Mutations in a minibinder against Fe2+ transport system protein A

The target was Fe2+ transport system protein A from Bacteroidota.

Target sequence: MAPVYDTLDNLQFGETAVIESVGNDDMSLRLLDMGCVPGEAVILEKIAPLGDPIAIQVSGSLLSMRLAEASTVRIRRTLN

Starting binder: MSKKERIAELIYEYIDFIGGEELKEEFKKVGEPTIENFRAYLEKVQKEGIHKFYFTGDAVDAIIESLKKIENQ

Predicted starting complex, target first:
């Protein structure tokens, strides 16, 4: 049994992934309202000059979030 | 490079992160690239929504905190 998962803050520039789950706290609920919902495809589009925040493309929009927020979002990379 | 010049350079890099050339021209109308002017601009962008680019409130705070850390070094 190997409980390996990735989180959104580990996505590499230009990589695409699918959101697996988001947490339950107020921060995670704001992410859900902004389009970070399970099943959505995401792309890491940009990283800020000092490394935080990041910008992802999701649901047709760019969303900037802190790395701490991104770490609460589980993803599955889309290989190929 | 002075702290003022470094902060100005970073502000323009953050603008490029947000949306690039169109936003750069809009920000220039606000005034000089100071932290105070940039915070006001980011709050405007967040409230009004520009180029389908959205910020969490924590993301704006992260940007301003980083710039203030540089200023205080």
């Amino acid at each position: 049994m190997a409980p390996v998962y990735d989180t959104l803050d580990n996505l590499q520039f230009g990589e695409t992934a699918v959101i697996e789950s988001v947490g339950n706290d107020d921060m995670s609920l704001r992410l859900l309202d902004m389009g970070c919902v399970p099943g959505e495809a995401v792309i890491l589009e940009k990283i800020a000059p000092l490394g935080d925040p990041i910008a992802i493309q999701v649901s047709g929009s760019l969303l900037s979030m802190r790395l701490a927020e991104a770490s609460t979002v589980r993803i599955r990379r889309t290989l190929n | 490079m002075s702290k003022k010049e470094r902060i100005a350079e970073l502000i323009y890099e953050y603008i490029d992160f947000i949306g690039g050339e169109e936003l750069k021209e809009e920000f220039k109308k606000v005034g000089e690239p100071t932290i105070e002017n940039f915070r006001a601009y980011l709050e405007k962008v967040q409230k009004e929504g520009i180029h389908k680019f959205y910020f969490t409130g924590d993301a704006v705070d992260a940007i301003i905190e980083s710039l203030k850390k540089i200023e205080n070094q």

All structures were predicted, and each effect came from comparing computed interfaces rather than from measurement.

The first mutant was Y14->L, in helix 1 of the binder, where the tyrosine lay against target A48 and P49. The mutation was computed to be strongly unfavorable, and the starting design remained the incumbent. The mutant could not be placed reliably on the target, so its contacts were unknown. Possibly leucine could not replace the flat face that an aromatic ring offers to a proline.

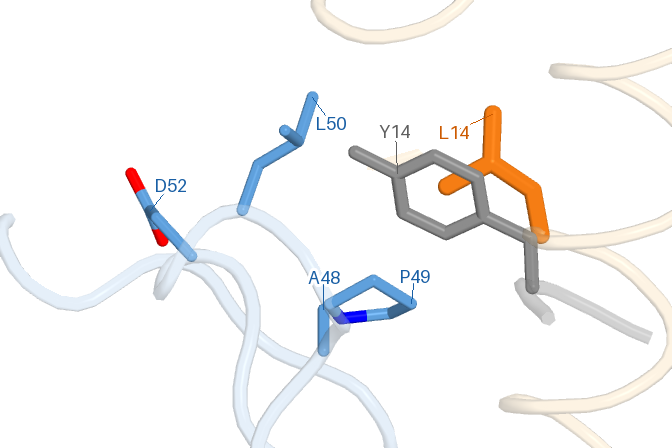
Y14->L is shown with the old side chain in gray, the new one in orange, and target A48, P49, L50 and D52 in blue. Dashes in these pictures mark polar contacts in a single prediction; the discussion ignores those that don't recur across predictions.

I18->Y changed a helix 1 isoleucine that only grazed target K46. The modelled interaction got weaker, and isoleucine stayed. Again the prediction gave no dependable arrangement of the complex, leaving no contacts to explain the loss.

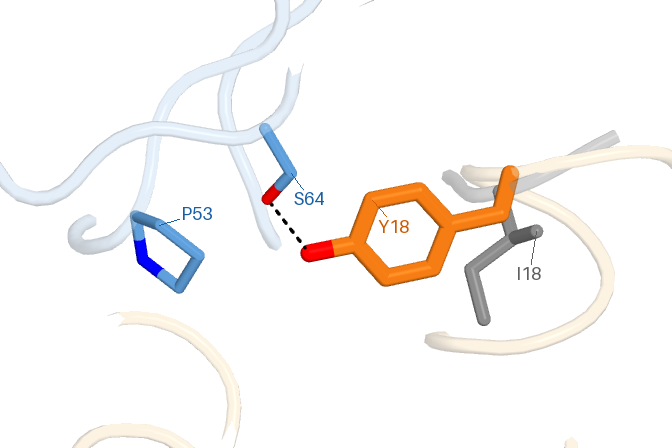
I18->Y is shown with target P53 and S64.

F17->Y added a hydroxyl to a helix 1 ring nestled among target K46, I47, A48, P53, I54, A55 and S64. The modelled interaction got much stronger, and this mutant became the incumbent. Tyrosine occupied the same site and made new hydrogen bonds to target S64 and the backbone of target I54. The site apparently offered polar partners that phenylalanine could not use, and tyrosine reached them while preserving the aromatic packing.

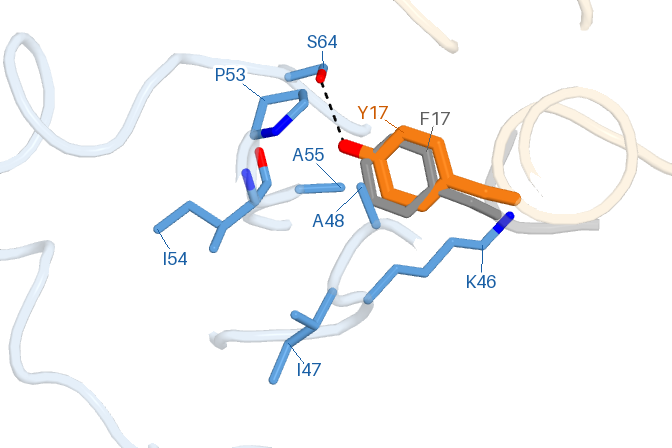
F17->Y is shown among target K46, I47, A48, P53, I54, A55 and S64.

The next mutant was D16->P + F53->Y + T56->V. Binder D16, in helix 1, brushed target K46, and F53, in the binder's strand, rested on target L62 and S64. Binder loop residue T56 touched target L31 and M65 and hydrogen-bonded to S64 and E69. The combination was computed to be highly unfavorable and was dropped. V56 reached a broader greasy patch, including target M27 and M34, but lacked threonine's side-chain hydrogen bonds. Binder Y53 lost contact with target S64, and binder Y17 lost its bonds to target K46 and S64. Proline may have distorted the helix beside Y17, though no single mutation could be blamed.

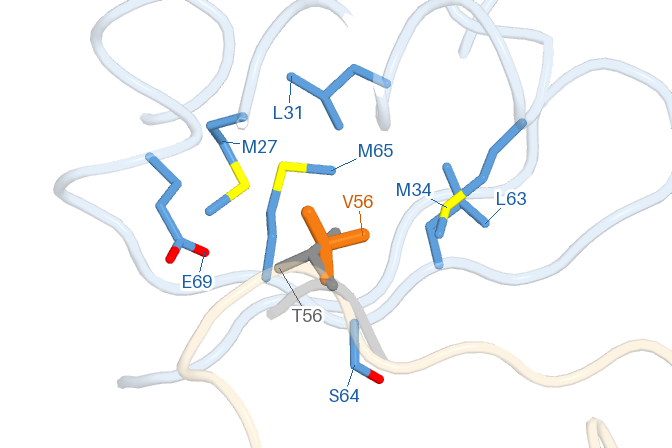
T56->V is shown with target M27, L31, M34, L63, S64, M65 and E69.

D16->M altered only the helix 1 aspartate at the fringe of target K46. The modelled interaction was essentially unchanged, and the incumbent was retained. Methionine found no lasting contact with the target, which suggested that the negative charge here contributed little.

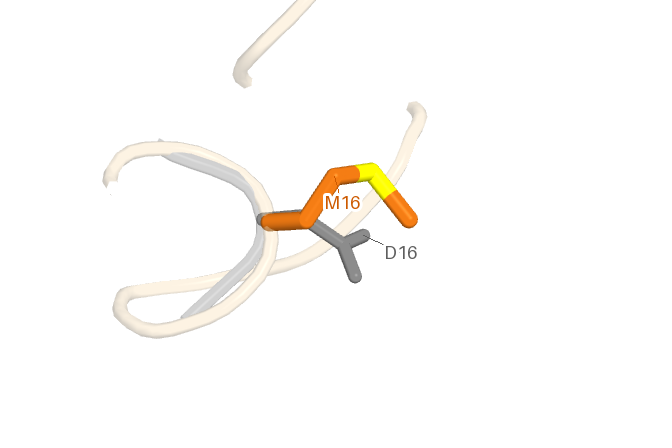
D16->M is shown with no target residue near enough to draw.

In helix 4 of the binder, A62->F enlarged an alanine that touched target R66. This was computed to be favorable and was carried forward. Phenylalanine lay against both D52 and R66 of the target, while binder D58 formed a salt bridge with R66 and no longer sat near the like-charged target E69. The wider packing surface and the better charge arrangement could both have helped.

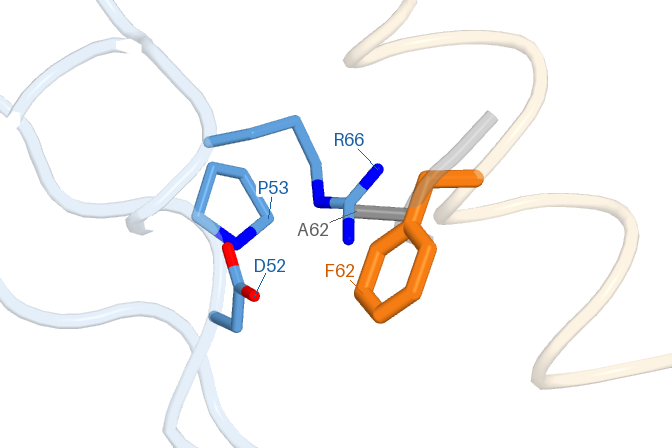
A62->F is shown beside target D52, P53 and R66.

E13->D shortened an acidic helix 1 side chain that leaned on target P49. The computed effect was about neutral, so glutamate stayed. Aspartate still reached the proline, and the extra methylene seemed dispensable.

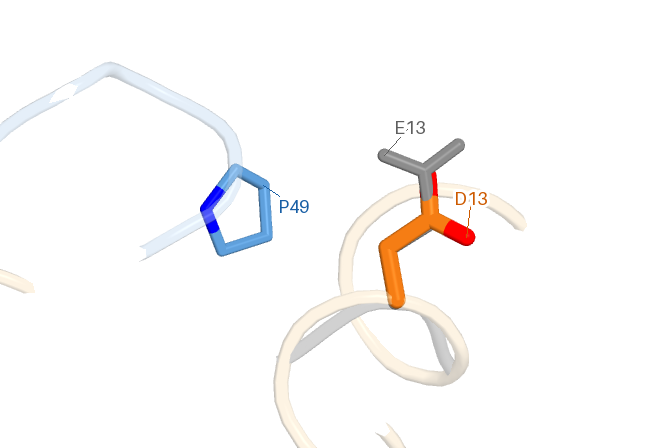
E13->D is shown next to target P49.

L10->K put a positive charge in helix 1 where leucine met target L50. It weakened the modelled interaction and was not kept. Lysine still touched L50, and binder Y17 gained contact with target P53, so the contacts gave no clear account of the loss. Lysine may simply have been a poorer partner for the nonpolar L50.

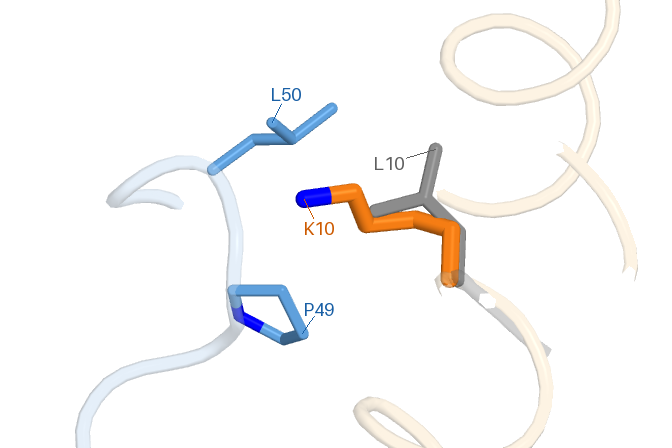
L10->K is shown near target P49 and L50.

F62->D exchanged the helix 4 ring covering target D52 and R66 for a short acid. The exchange was computed to be unfavorable, and phenylalanine remained. Aspartate made a salt bridge with R66 but no longer touched D52, and binder I18 lost its backbone hydrogen bond to target K46. The ion pair apparently did not repay the lost packing, perhaps because charged groups must give up water to pair.

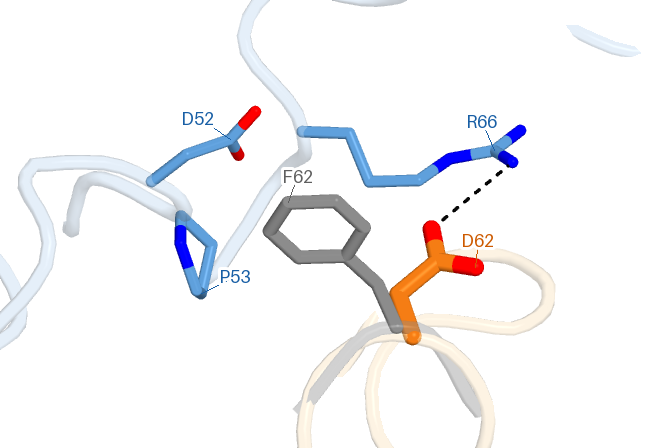
F62->D is shown with target D52, P53 and R66.

In the binder's strand, F53->K replaced the ring resting on target L62 and S64. The modelled interaction got weaker, leaving the incumbent in place. Lysine hardly reached L62, and helix 1 contacts changed too: binder L10 left target L50, and binder Y17 and I18 lost their backbone bonds to target K46. The ring probably both covered the target's strand and helped seat the rest of the binder.

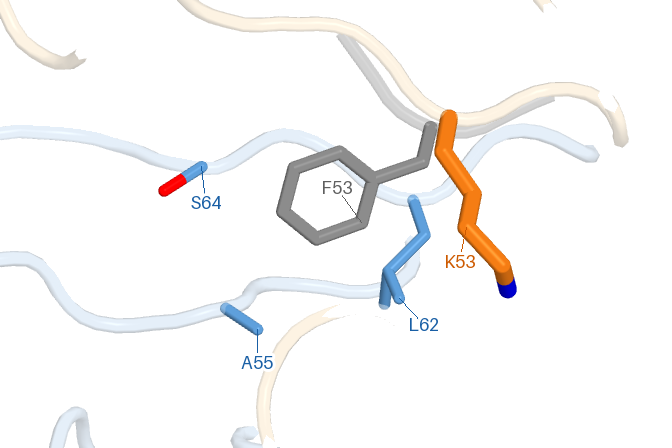
F53->K is shown with target A55, L62 and S64.

Y17->F removed the helix 1 hydroxyl that bonded to target S64 and the backbone of target I54. The reversion was computed to be strongly unfavorable and was discarded. Phenylalanine packed against much the same residues but could make neither bond. This supported the idea that the hydroxyl's polar contacts gave tyrosine its advantage.

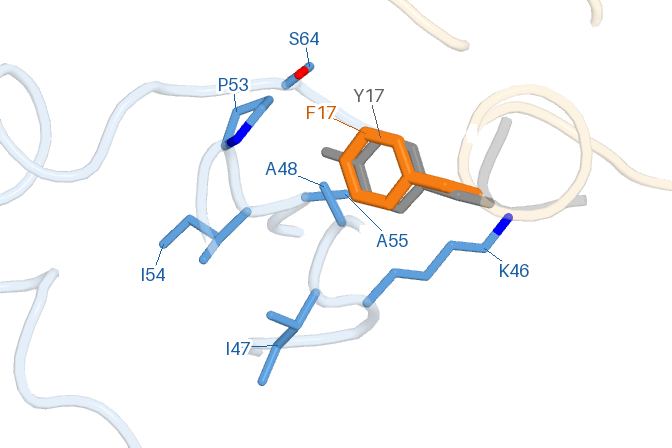
Y17->F is shown among target K46, I47, A48, P53, I54, A55 and S64.

F55->M swapped a ring in the binder's strand, in contact with target S64, for a flexible nonpolar chain. The modelled interaction got stronger, and the mutant took over as incumbent. Methionine kept the S64 contact, binder Y17 gained packing with target P49 and P53, and binder T56 met target M65. Other contacts disappeared, including the salt bridge from binder D58 to target R66. The slimmer side chain may have let its neighbors settle better, since its own contact did not explain the gain.

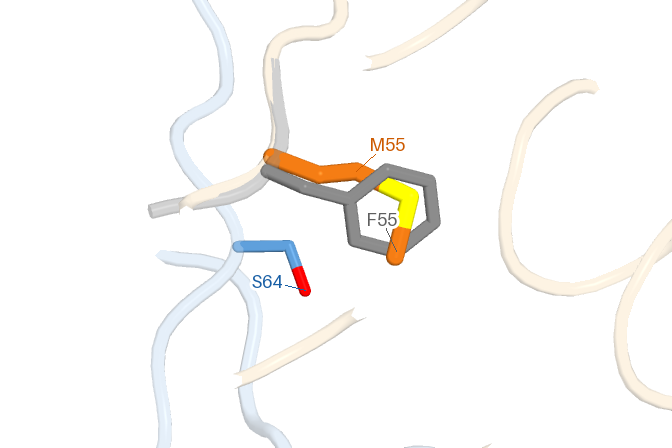
F55->M is shown beside target S64.

Y54->K + M55->I + F62->E spanned the binder's strand and helix 4. Binder Y54 touched target S61 and paired through its backbone with L62 and S64, binder M55 met target S64, and binder F62 covered target D52 and R66. Together the mutations were computed to be roughly neutral, and none was adopted. K54 preserved the backbone pairing and touched target M34, and I55 still met target S64. E62 formed a salt bridge with target R66 but sat near the negative target D52. Gains and losses may have cancelled, while the strand pairing survived the new side chains.

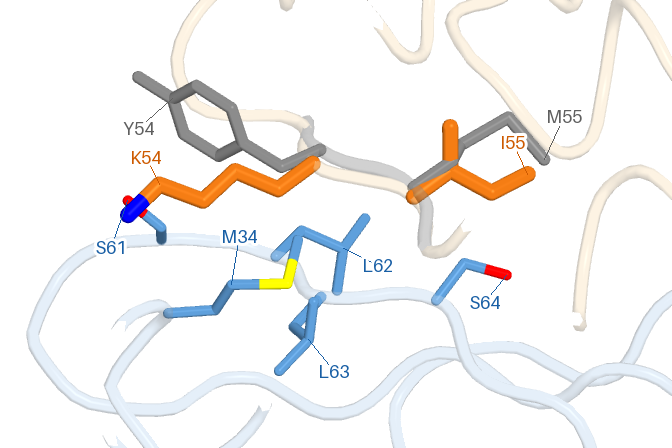
Y54->K + M55->I is shown with target M34, S61, L62, L63 and S64.

K52->G removed the side chain from a binder loop residue that touched target S61 and shared a backbone hydrogen bond with target L62. The modelled interaction stayed about level, and lysine was retained. Glycine lost the S61 contact but kept the hydrogen bond, suggesting that this position worked mainly through its backbone.

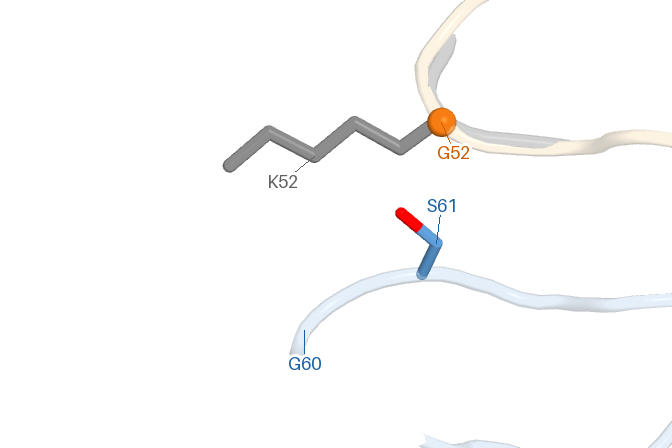
K52->G is shown near target G60 and S61.

Y17->F was tried again, now with M55 in the binder, where the tyrosine still bonded to target I54 and S64. The modelled interaction got much weaker, so tyrosine stayed. The ring held its site, but the hydroxyl's bonds were gone, as were the backbone bonds from binder residues 17 and 18 to target K46. The dependence on the hydroxyl appeared to persist in this background.

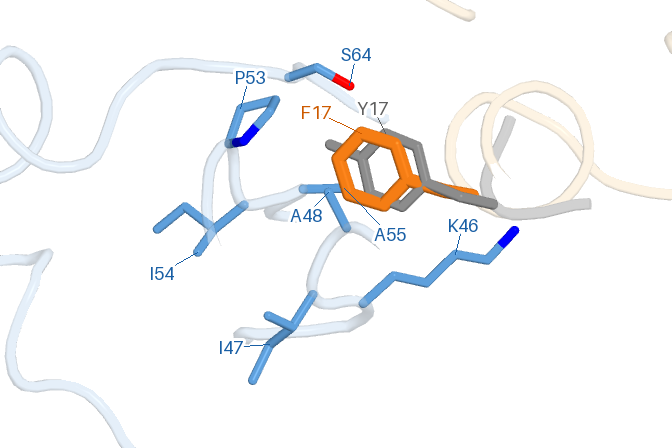
Y17->F is shown with target K46, I47, A48, P53, I54, A55 and S64.

A59->L added bulk to a helix 4 alanine that sat against target P53 and M65. This mutation was computed to be unfavorable and was set aside. Leucine additionally reached target S64 and R66, but binder Y17 lost target P49, binder I18 lost its bond to target K46, and binder M55 lost target S64. The larger residue probably acted as a wedge, gaining contacts at the expense of the surrounding fit.

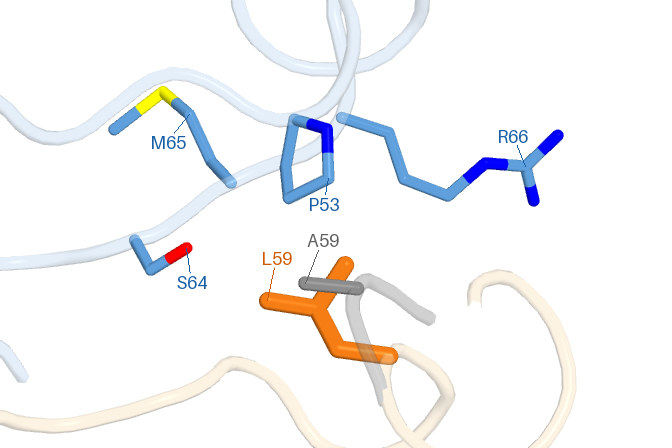
A59->L is shown with target P53, S64, M65 and R66.

L10->R + D16->N + R39->K came next. In helix 1 of the binder, L10 met target L50 and D16 skimmed target K46, while R39 in helix 3 had no persistent target contact. The set was computed to be favorable and became the incumbent. Each new residue had the same contacts as its predecessor, and binder Y14 lost target A48, so the contacts did not explain the gain. No mutation could be credited alone. Since lysine at binder position 10 had been unfavorable, arginine either behaved differently or was offset by its companions.

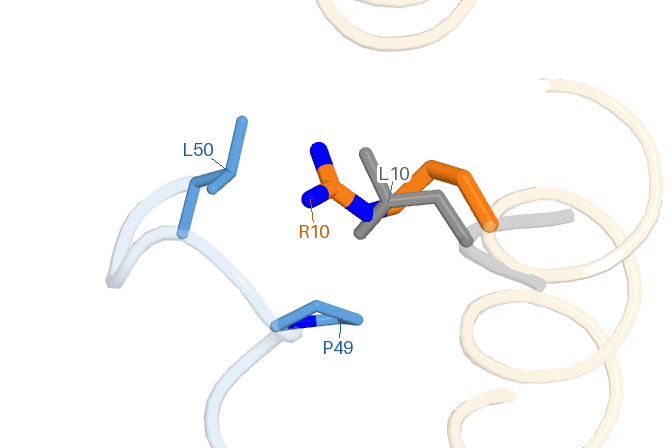
L10->R is shown near target P49 and L50.

K52->G was repeated on this incumbent, whose loop lysine still touched target S61 and paired with the backbone of target L62. No appreciable change was computed, and the mutation was not carried forward. As before, the backbone bond survived, and the lost S61 contact seemed to matter little.

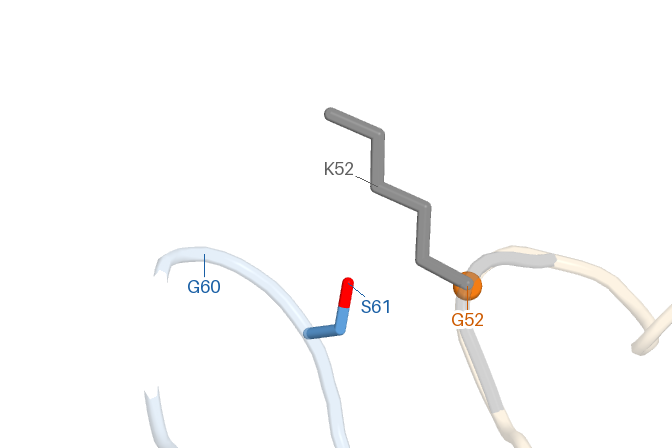
K52->G is shown with target G60 and S61.

Y17->N + F53->S + F62->L replaced aromatic residues in helix 1, the strand and helix 4. Binder Y17 filled the site beside target I54 and S64, binder F53 lay on target A55, L62 and S64, and binder F62 covered target D52 and R66. The modelled interaction got far weaker, and the incumbent stood. N17 touched only target A48 and S53 scarcely met target L62, whereas the new leucine kept the old contacts and added target P53. Lost packing and hydrogen bonding at binder positions 17 and 53 seemed the likeliest cause, although the mutations were not separated.

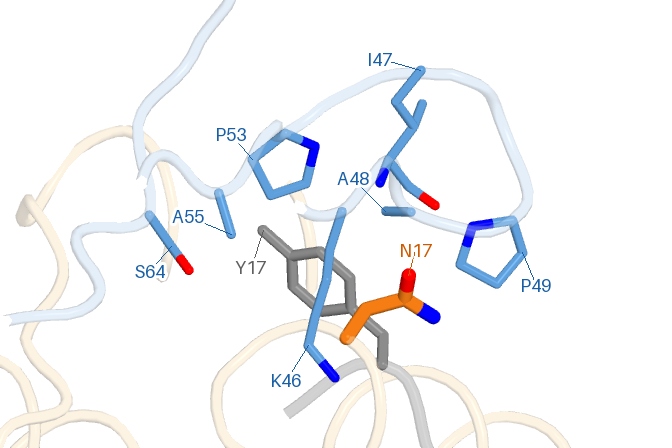
Y17->N is shown among target K46, I47, A48, P49, P53, A55 and S64.

The best design overall carried L10->R + D16->N + F17->Y + R39->K + F55->M + A62->F. Its modelled interaction was much stronger than that of the starting design, and its interface was predicted with confidence.

Final binder: MSKKERIAERIYEYINYIGGEELKEEFKKVGEPTIENFKAYLEKVQKEGIHKFYMTGDAVDFIIESLKKIENQ

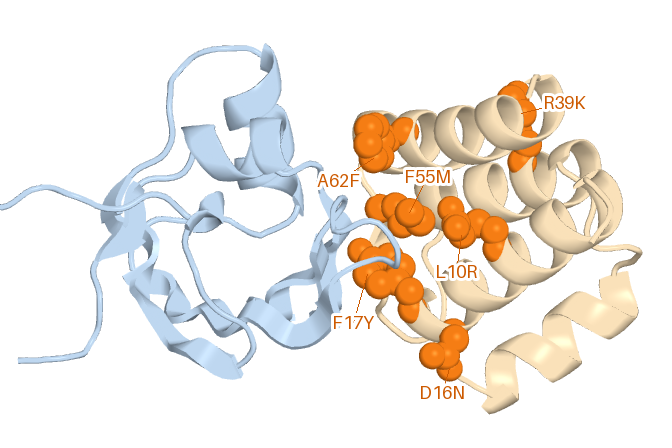
The final complex is shown with the target in pale blue, the binder in pale orange, and side chains that differ from the start as orange spheres.

Above all, the predictions favored tyrosine at binder position 17, with its ring packed among target K46 to P49, P53 and A55 and its hydroxyl bonded to target S64 and the I54 backbone. Phenylalanine was far poorer in every background compared. Nearby, binder position 14 strongly preferred tyrosine to leucine against target P49.

The favored designs also paired the backbone of binder residues 52, 54 and 56 with the target's strand at L62 and S64. Along this stretch of the binder, phenylalanine did better than lysine at 53, and methionine did better than phenylalanine at 55. Threonine at 56 supplied a hydrogen bond to target E69, though its value was never tested alone. In helix 4, the predictions preferred a small alanine at 59 and a broad ring at 62 over target D52 and R66.

Binder positions 13, 16 and 52 tolerated the single mutations tried, and R10, N16 and K39 were supported only as a set. The predictions argued against added bulk at binder positions 18 and 59, lysine at 10 or 53, aspartate at 62 and, less certainly, proline at 16. A new salt bridge or extra local contact did not ensure a stronger modelled interaction when existing packing and hydrogen bonds were lost with it.